The target was a DUF1284 domain-containing protein from Brucellaceae.

Target sequence: MTIHLRGHHLLCMLTYIGKGYSPFFVENYDQIAEALSHGTVITLVNGPDDICAPLLCEENCHCHNASVILRDQAALEDISTLLGVRLQSGSKFILNSQLLQKLRAAFSQNTIRSACKGCQWAALCTDIAQNSAYRHVKIQCTDMV

Starting binder sequence: SPDDVDPQFVELVMEVGEYMPGFDVERFARSYADEGPYSEAEKPEAVRQFLELAAAWRRRNGQ

In silico complex, binder last:
Amino acid sequence: MTIHLRGHHLLCMLTYIGKGYSPFFVENYDQIAEALSHGTVITLVNGPDDICAPLLCEENCHCHNASVILRDQAALEDISTLLGVRLQSGSKFILNSQLLQKLRAAFSQNTIRSACKGCQWAALCTDIAQNSAYRHVKIQCTDMV
Amino acid sequence: SPDDVDPQFVELVMEVGEYMPGFDVERFARSYADEGPYSEAEKPEAVRQFLELAAAWRRRNGQ
Repeated sequence: MTIHLRGHHLLCMLTYIGKGYSPFFVENYDQIAEALSHGTVITLVNGPDDICAPLLCEENCHCHNASVILRDQAALEDISTLLGVRLQSGSKFILNSQLLQKLRAAFSQNTIRSACKGCQWAALCTDIAQNSAYRHVKIQCTDMV
Repeated sequence: SPDDVDPQFVELVMEVGEYMPGFDVERFARSYADEGPYSEAEKPEAVRQFLELAAAWRRRNGQ
């Protein structure tokens, strides 16, 4: 089983606190967050992903918008630079505690947030990362030591 | 317009803010306008819209 994620959702997931616009979207995202927290393999995709899936049947779905695709590209470029690897569609990995901590530290320092520019969520995500220090986030990897 | 402050988003922020120690809605509205999709000229109106929606939320929730 694998979770399909688009690039900018690698950033959004870092500050996901279980809130969103609809109960169905939140229920789906909560299930994905649980799976990611337990080491389910991530497969990177272009376009709509598993977080988007509840929105694909709605009129005015924005998951194919060009601006969102550009945010995906910006996120993957920033994260690839941080990690010293090339991330692209088809890349597979797991979100272990070391990777999650590295991503969250960089997110708090604003060094991987090119994709967040102009997003209405940006300030809330900043507060979660900096002022709340990720206190309420749903993705918490528990490595079996 | 596409850049108008989304009432649903403000409602979500106010709900989250109740559980965040020291949440200051005026400070947040300024951060929202600064980090959001607004030009410098648009920021004052974005702050005003945010605070108007936040005040309406507080009235509906007995505050």

Every structure and binding effect here was inferred by computation, and none was observed experimentally.

## Positions 27 and 28

We began with two edits in the binder's second helix: R to A at position 27 and F to Y at position 28. R27 had formed a salt bridge with target D127, while F28 had rested against target A123, L124 and D127.

The variant badly underperformed the starting design, our first incumbent, in silico. No reliable bound arrangement emerged. Alanine cannot make the salt bridge, and tyrosine brings a hydroxyl to a largely nonpolar patch, so either edit could have been responsible.

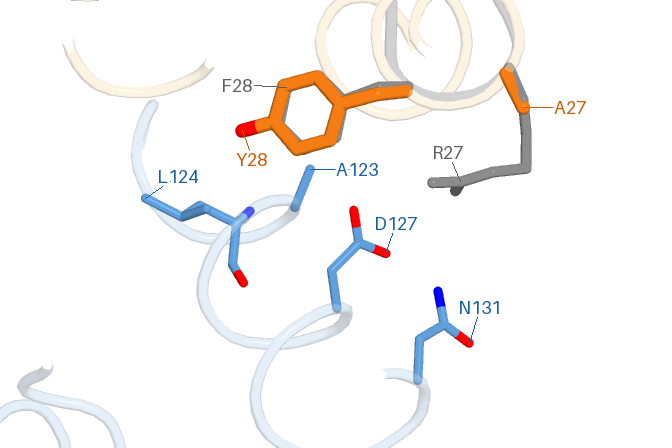
R to A at position 27 and F to Y at position 28 near target A123, L124 and D127, with old side chains gray, new ones orange and target residues blue. Throughout, dashed lines are the polar contacts of just the one model drawn; some don't hold up in repeat predictions, and the text doesn't count them.

## Positions 12 and 19

In the first helix, the edits were L to M at position 12 and Y to K at position 19. Binder L12 had nestled against target K19, G20 and W121, and binder Y19 had only grazed target H136.

This pair also underperformed by a wide margin in silico, leaving the binder's placement uncertain. Flexible methionine may have fitted less snugly than leucine, or lysine may have been repelled by target K19.

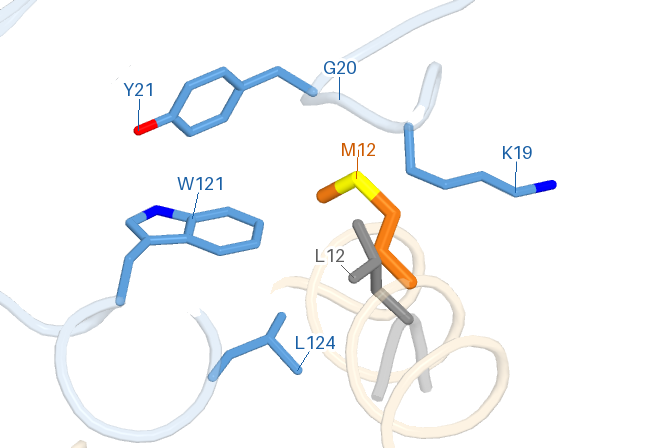
L to M at position 12, beside target K19, G20, Y21 and W121.

## Positions 32 and 35

Next came Y to F at position 32 and E to F at position 35. Binder Y32 had leaned on target Q120. Binder E35 had lain against target A122 and A123, hydrogen-bonded to T126, and made a backbone-to-backbone hydrogen bond with G118.

In silico, the variant underperformed heavily. Binder F32 merely brushed target Q120 and A123. Binder F35 kept the backbone bond and the alanine contacts but lost the bond to target T126, and binder P37 left target G118. Both edits removed polar groups, a plausible cost that new packing by binder V16 and Y19 did not offset.

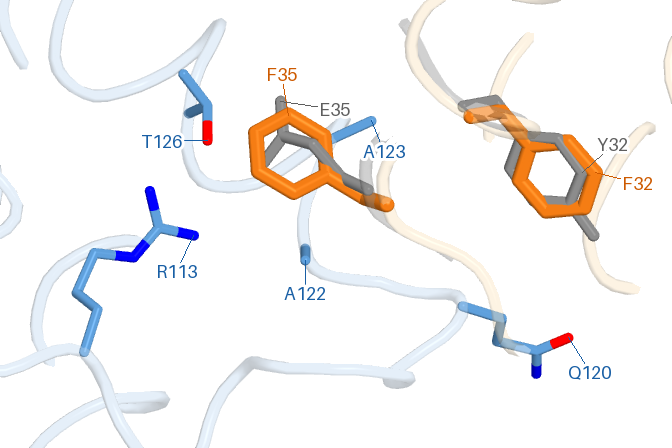
Y to F at position 32 and E to F at position 35, near target Q120, A122, A123 and T126.

## Position 35

What about E to H at position 35, on its own? The glutamate had linked the binder's second helix to target G118, A122, A123 and T126.

The variant greatly underperformed in silico, and its docking could not be trusted. Histidine can form hydrogen bonds, but its shorter, stiffer side chain perhaps could not reach target T126 in the same way.

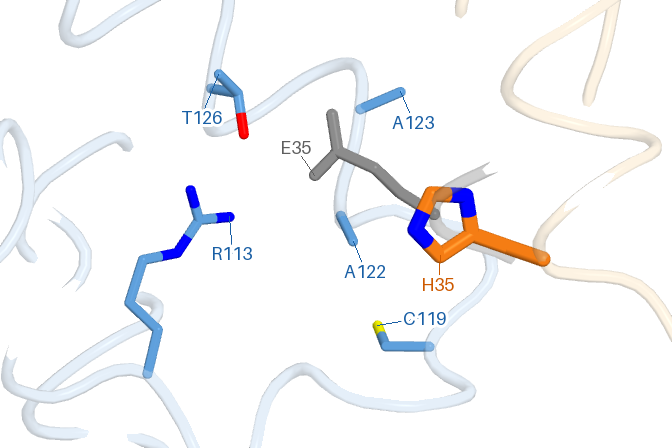
E to H at position 35, near target A122, A123 and T126.

## Positions 9 and 13

Back in the first helix, we had F to W at position 9 and V to L at position 13. Binder F9 had sat against target Y21, Q120 and W121, while V13 had just skimmed target L124.

Together they underperformed severely in silico, with no dependable model of the complex. Both edits added bulk, so crowding was a reasonable suspicion, though neither was tested alone.

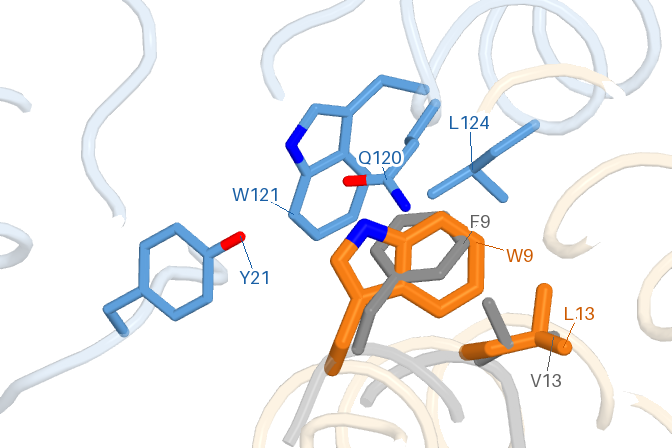
F to W at position 9 and V to L at position 13, near target Y21, Q120, W121 and L124.

## Position 31

The next edit was S to R at position 31, where the binder's serine had made only glancing contact with target A123.

It underperformed the incumbent in silico. Binder R31 lay along target A123 and T126 and formed a salt bridge with D127, while binder E35 gained a hydrogen bond to the backbone of target A123. But binder R27 lost its own bridge to D127. The arginines seemed to compete for one partner.

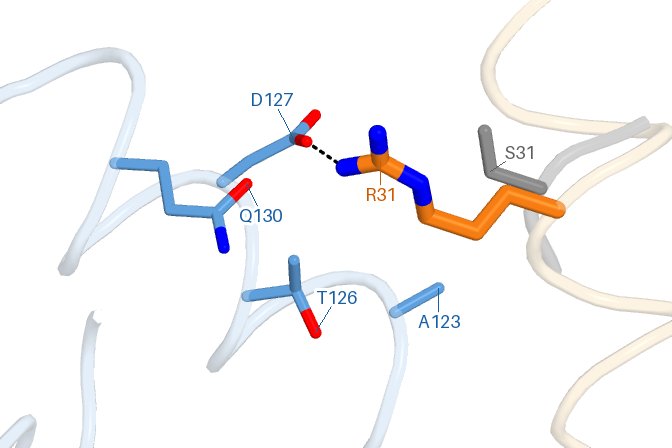
S to R at position 31, near target A123, T126 and D127.

## Position 35, with methionine

Now consider E to M at position 35. The glutamate had packed against target A122 and A123 and hydrogen-bonded to T126 and G118.

Here the variant underperformed sharply in silico, and no credible binding mode was found. Methionine has comparable reach but is a poor hydrogen-bond partner, suggesting that length alone was not enough.

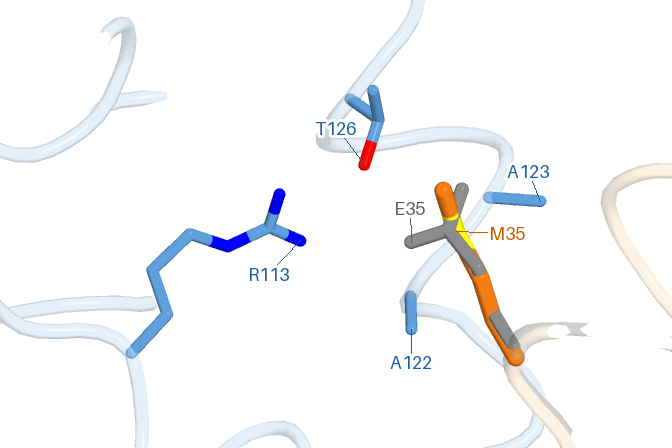
E to M at position 35 near target A122, A123 and T126, with the variant superimposed on the earlier design's pose.

## Positions 3 and 17

This variant combined D to Y at position 3, in the binder's opening loop, with G to A at position 17, in its first helix. Neither original residue had touched the target consistently.

The pair outperformed the starting design in silico and became the incumbent, so both edits were carried forward. The new residues made no lasting target contact either, leaving the gain unexplained by contacts. Alanine favors helices more than glycine does and may have steadied the fold, but its contribution was never isolated.

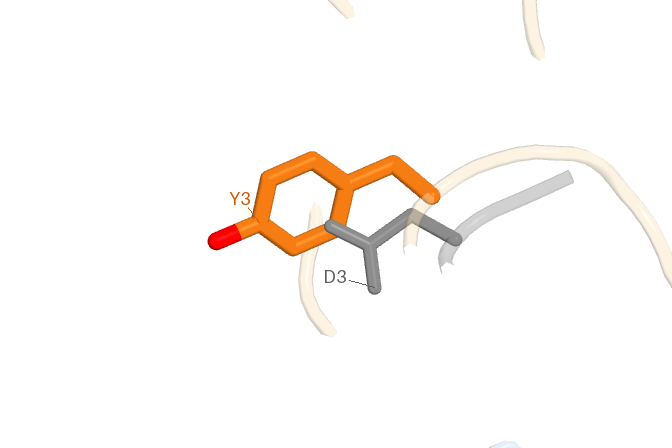
D to Y at position 3, with no target residue close enough to draw.

## Positions 31 and 35

On that background came S to E at position 31 and E to H at position 35. Binder S31 had grazed target A123, and E35 had contacted target A122 and A123 and hydrogen-bonded to T126.

The variant underperformed the new incumbent by a long way in silico. Binder E31 still only grazed target A123, and H35 scarcely reached target G118 and C119. The binder's first helix gained packing, but its F28, Y32 and P37 lost contact with target D127, Q120 and G118, respectively. Given its earlier showing, histidine was the likelier cause.

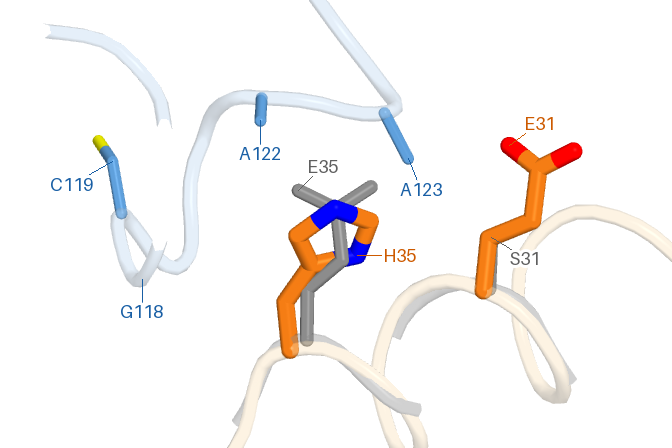
S to E at position 31 and E to H at position 35 near target G118, C119, A122 and A123, with the old binder superimposed on the new pose.

## Positions 20 and 35

Then came M to L at position 20 and E to Q at position 35. Binder M20, in the loop after the first helix, had rested on target I128. Binder E35 had engaged target A122, A123 and T126.

In silico, the combination underperformed. Binder L20 touched target L124, D127 and I128, and Q35 switched to hydrogen bonding with the backbone of target G118 and C119. Binder F28 lost target D127, and P37 lost target G118. The interface had apparently shifted, but this variant alone could not tell us which edit moved it.

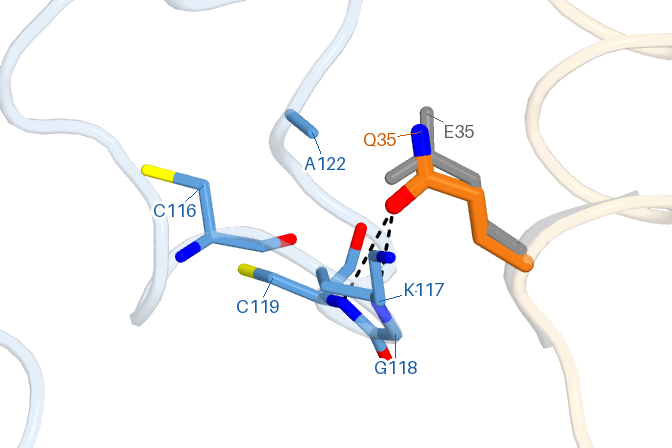
E to Q at position 35 near target G118, C119 and A122, with the old binder superimposed on the new pose.

## Position 20

The following variant had only M to L at position 20, replacing the methionine that lay against target I128.

It too underperformed in silico. Binder L20 contacted target D127 and I128, and binder V16 and Y19 gained packing. However, binder F28 again lost target D127, P37 lost target G118, and E35 lost its bond to target T126. Branched leucine may have nudged the binder out of a position that flexible methionine allowed.

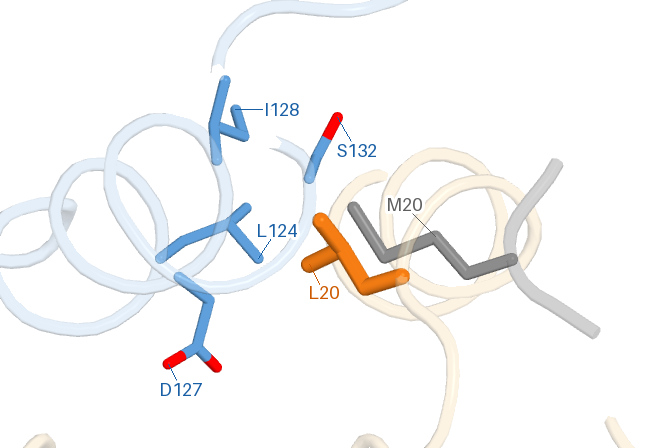
M to L at position 20, near target L124, D127 and I128.

## Positions 19 and 37

These edits were Y to Q at position 19 and P to H at position 37. Binder Y19 had lightly touched target K19 and H136, and P37, in the loop after the second helix, had sat against target G118.

The result underperformed markedly in silico. Binder Q19 made a backbone hydrogen bond to target H136, and H37 both touched target G118 and bonded to its backbone. Yet binder F28 lost target D127, and E35 traded its bond to target T126 for one to the backbone of A123. Losing the aromatic ring or proline's rigidity may have outweighed the new bonds.

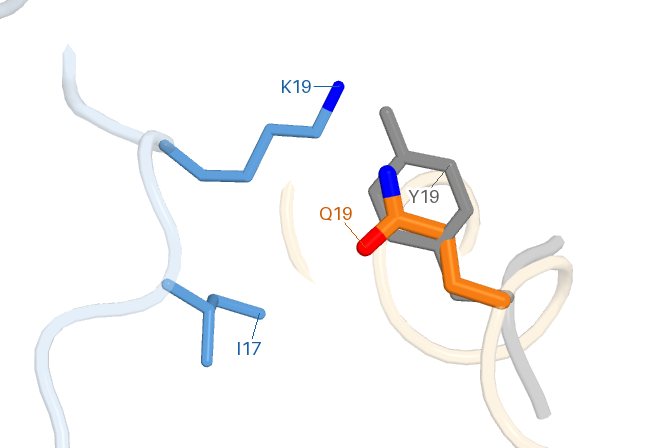
Y to Q at position 19, near target I17 and K19.

## Position 42

In the binder's third helix, the edit was E to Q at position 42, a site without persistent target contact.

The variant roughly matched the incumbent in silico and was not kept. Glutamine also stayed clear of the target, so this charge appeared to matter little.

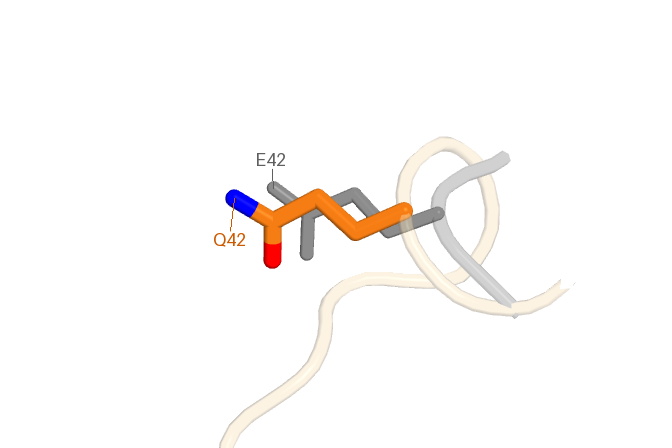
E to Q at position 42, with no target residue within drawing range.

## Positions 12 and 27

Next were L to V at position 12 and R to K at position 27. Binder L12 had packed against target K19, G20, Y21 and W121, and R27 had paired with target D127.

Their combination underperformed substantially in silico. Binder V12 no longer reached target Y21, K27 made no stable contact, and F28 lost target D127. New hydrogen bonds from binder Q8 and E35 to the target's backbone did not compensate. Keeping the charge had not kept the salt bridge, perhaps because lysine lacks arginine's reach and broad bonding tip, although the smaller valine could share the blame.

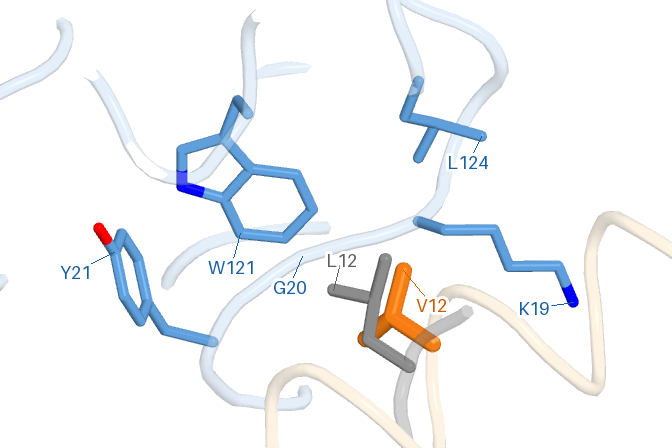
L to V at position 12, near target K19, G20, Y21 and W121.

## Positions 23 and 32

Here we had F to L at position 23 and Y to M at position 32. F23, in a binder loop, had brushed target D127, and binder Y32 had leaned on target Q120.

This variant underperformed in silico. Binder L23 settled against target D127, and Y19 and M20 gained packing, but F28 lost that aspartate. Binder M32 only skimmed target Q120 and A123, as phenylalanine had, hinting that tyrosine suited this spot better than either.

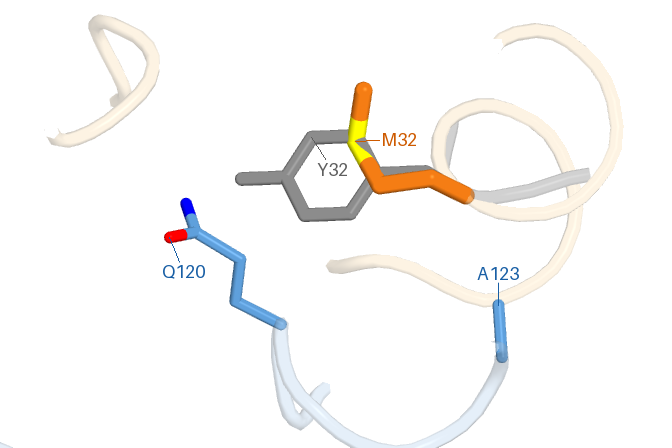
Y to M at position 32, near target Q120 and A123.

## Position 35, with glutamine

Now take E to Q at position 35 by itself. The incumbent's glutamate had lain against target A122 and A123 and hydrogen-bonded to T126.

The variant outperformed the incumbent in silico and replaced it. Binder Q35 kept those contacts and restored the backbone bond to target G118 seen in the starting design. Glutamine preserves glutamate's shape and polar tip, and may be easier to bury because it is uncharged. This also implicated leucine at position 20 in their earlier joint setback.

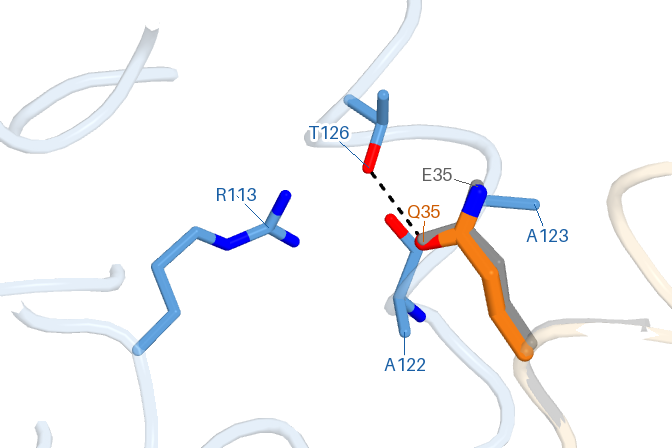
E to Q at position 35, near target A122, A123 and T126.

## Position 19

With glutamine carried forward, the edit was Y to I at position 19. The binder's tyrosine had by now been resting against target K19 and H136.

In silico, isoleucine underperformed. It made a backbone hydrogen bond to target H136 but lost the ring's packing. Binder D6 gained a hydrogen bond to target Q120, while binder M20 lost target D127, Q35 lost its backbone bond to target G118, and P37 lost its contact there. The broad ring probably helped keep the binder seated.

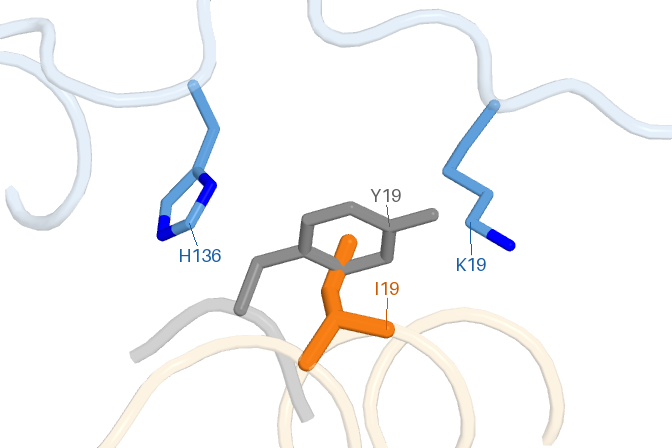
Y to I at position 19, near target K19 and H136.

## The design and its lessons

The best design carried D to Y at position 3, G to A at position 17 and E to Q at position 35. It far outperformed the start in silico, with a confidently predicted interface.

Final binder sequence: SPYDVDPQFVELVMEVAEYMPGFDVERFARSYADQGPYSEAEKPEAVRQFLELAAAWRRRNGQ

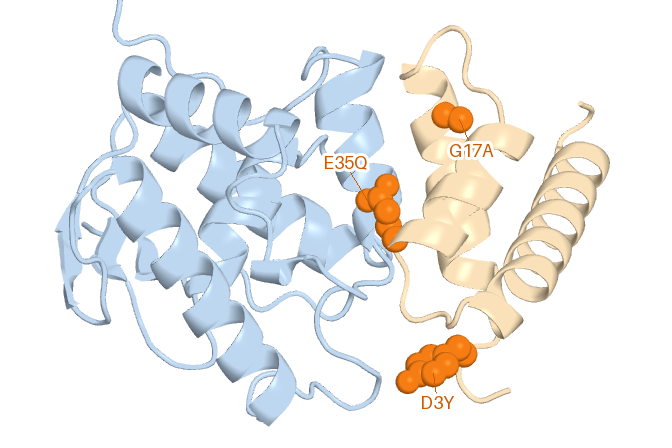
The final complex, with the target pale blue, the binder pale orange and side chains that differ from the start as orange spheres.

Along the binder's first helix, the predictions favored keeping Q8, F9, L12 and V16 against the target patch formed by I17, K19, G20, Y21, Q120 and W121. They preferred an aromatic tyrosine at position 19 for target K19 and H136, and a flexible methionine at position 20 for target D127 and I128.

Along the second helix, they favored arginine at position 27 for target D127, phenylalanine at 28 for target A123 and L124, and tyrosine at 32 for target Q120, followed by the loop's P37 against target G118. Positions 9, 12, 27, 28, 32 and 37 were changed only in pairs, so those preferences were less certain, and 8 and 16 were never varied.

The clearest predicted preference was at position 35: a slender side chain with a polar tip, ideally neutral glutamine, lying across target A122 and A123 and bonding to T126. The predictions argued against rings or methionine there, against a second arginine competing for target D127, and against gaining new contacts at the expense of those already holding the second helix in place.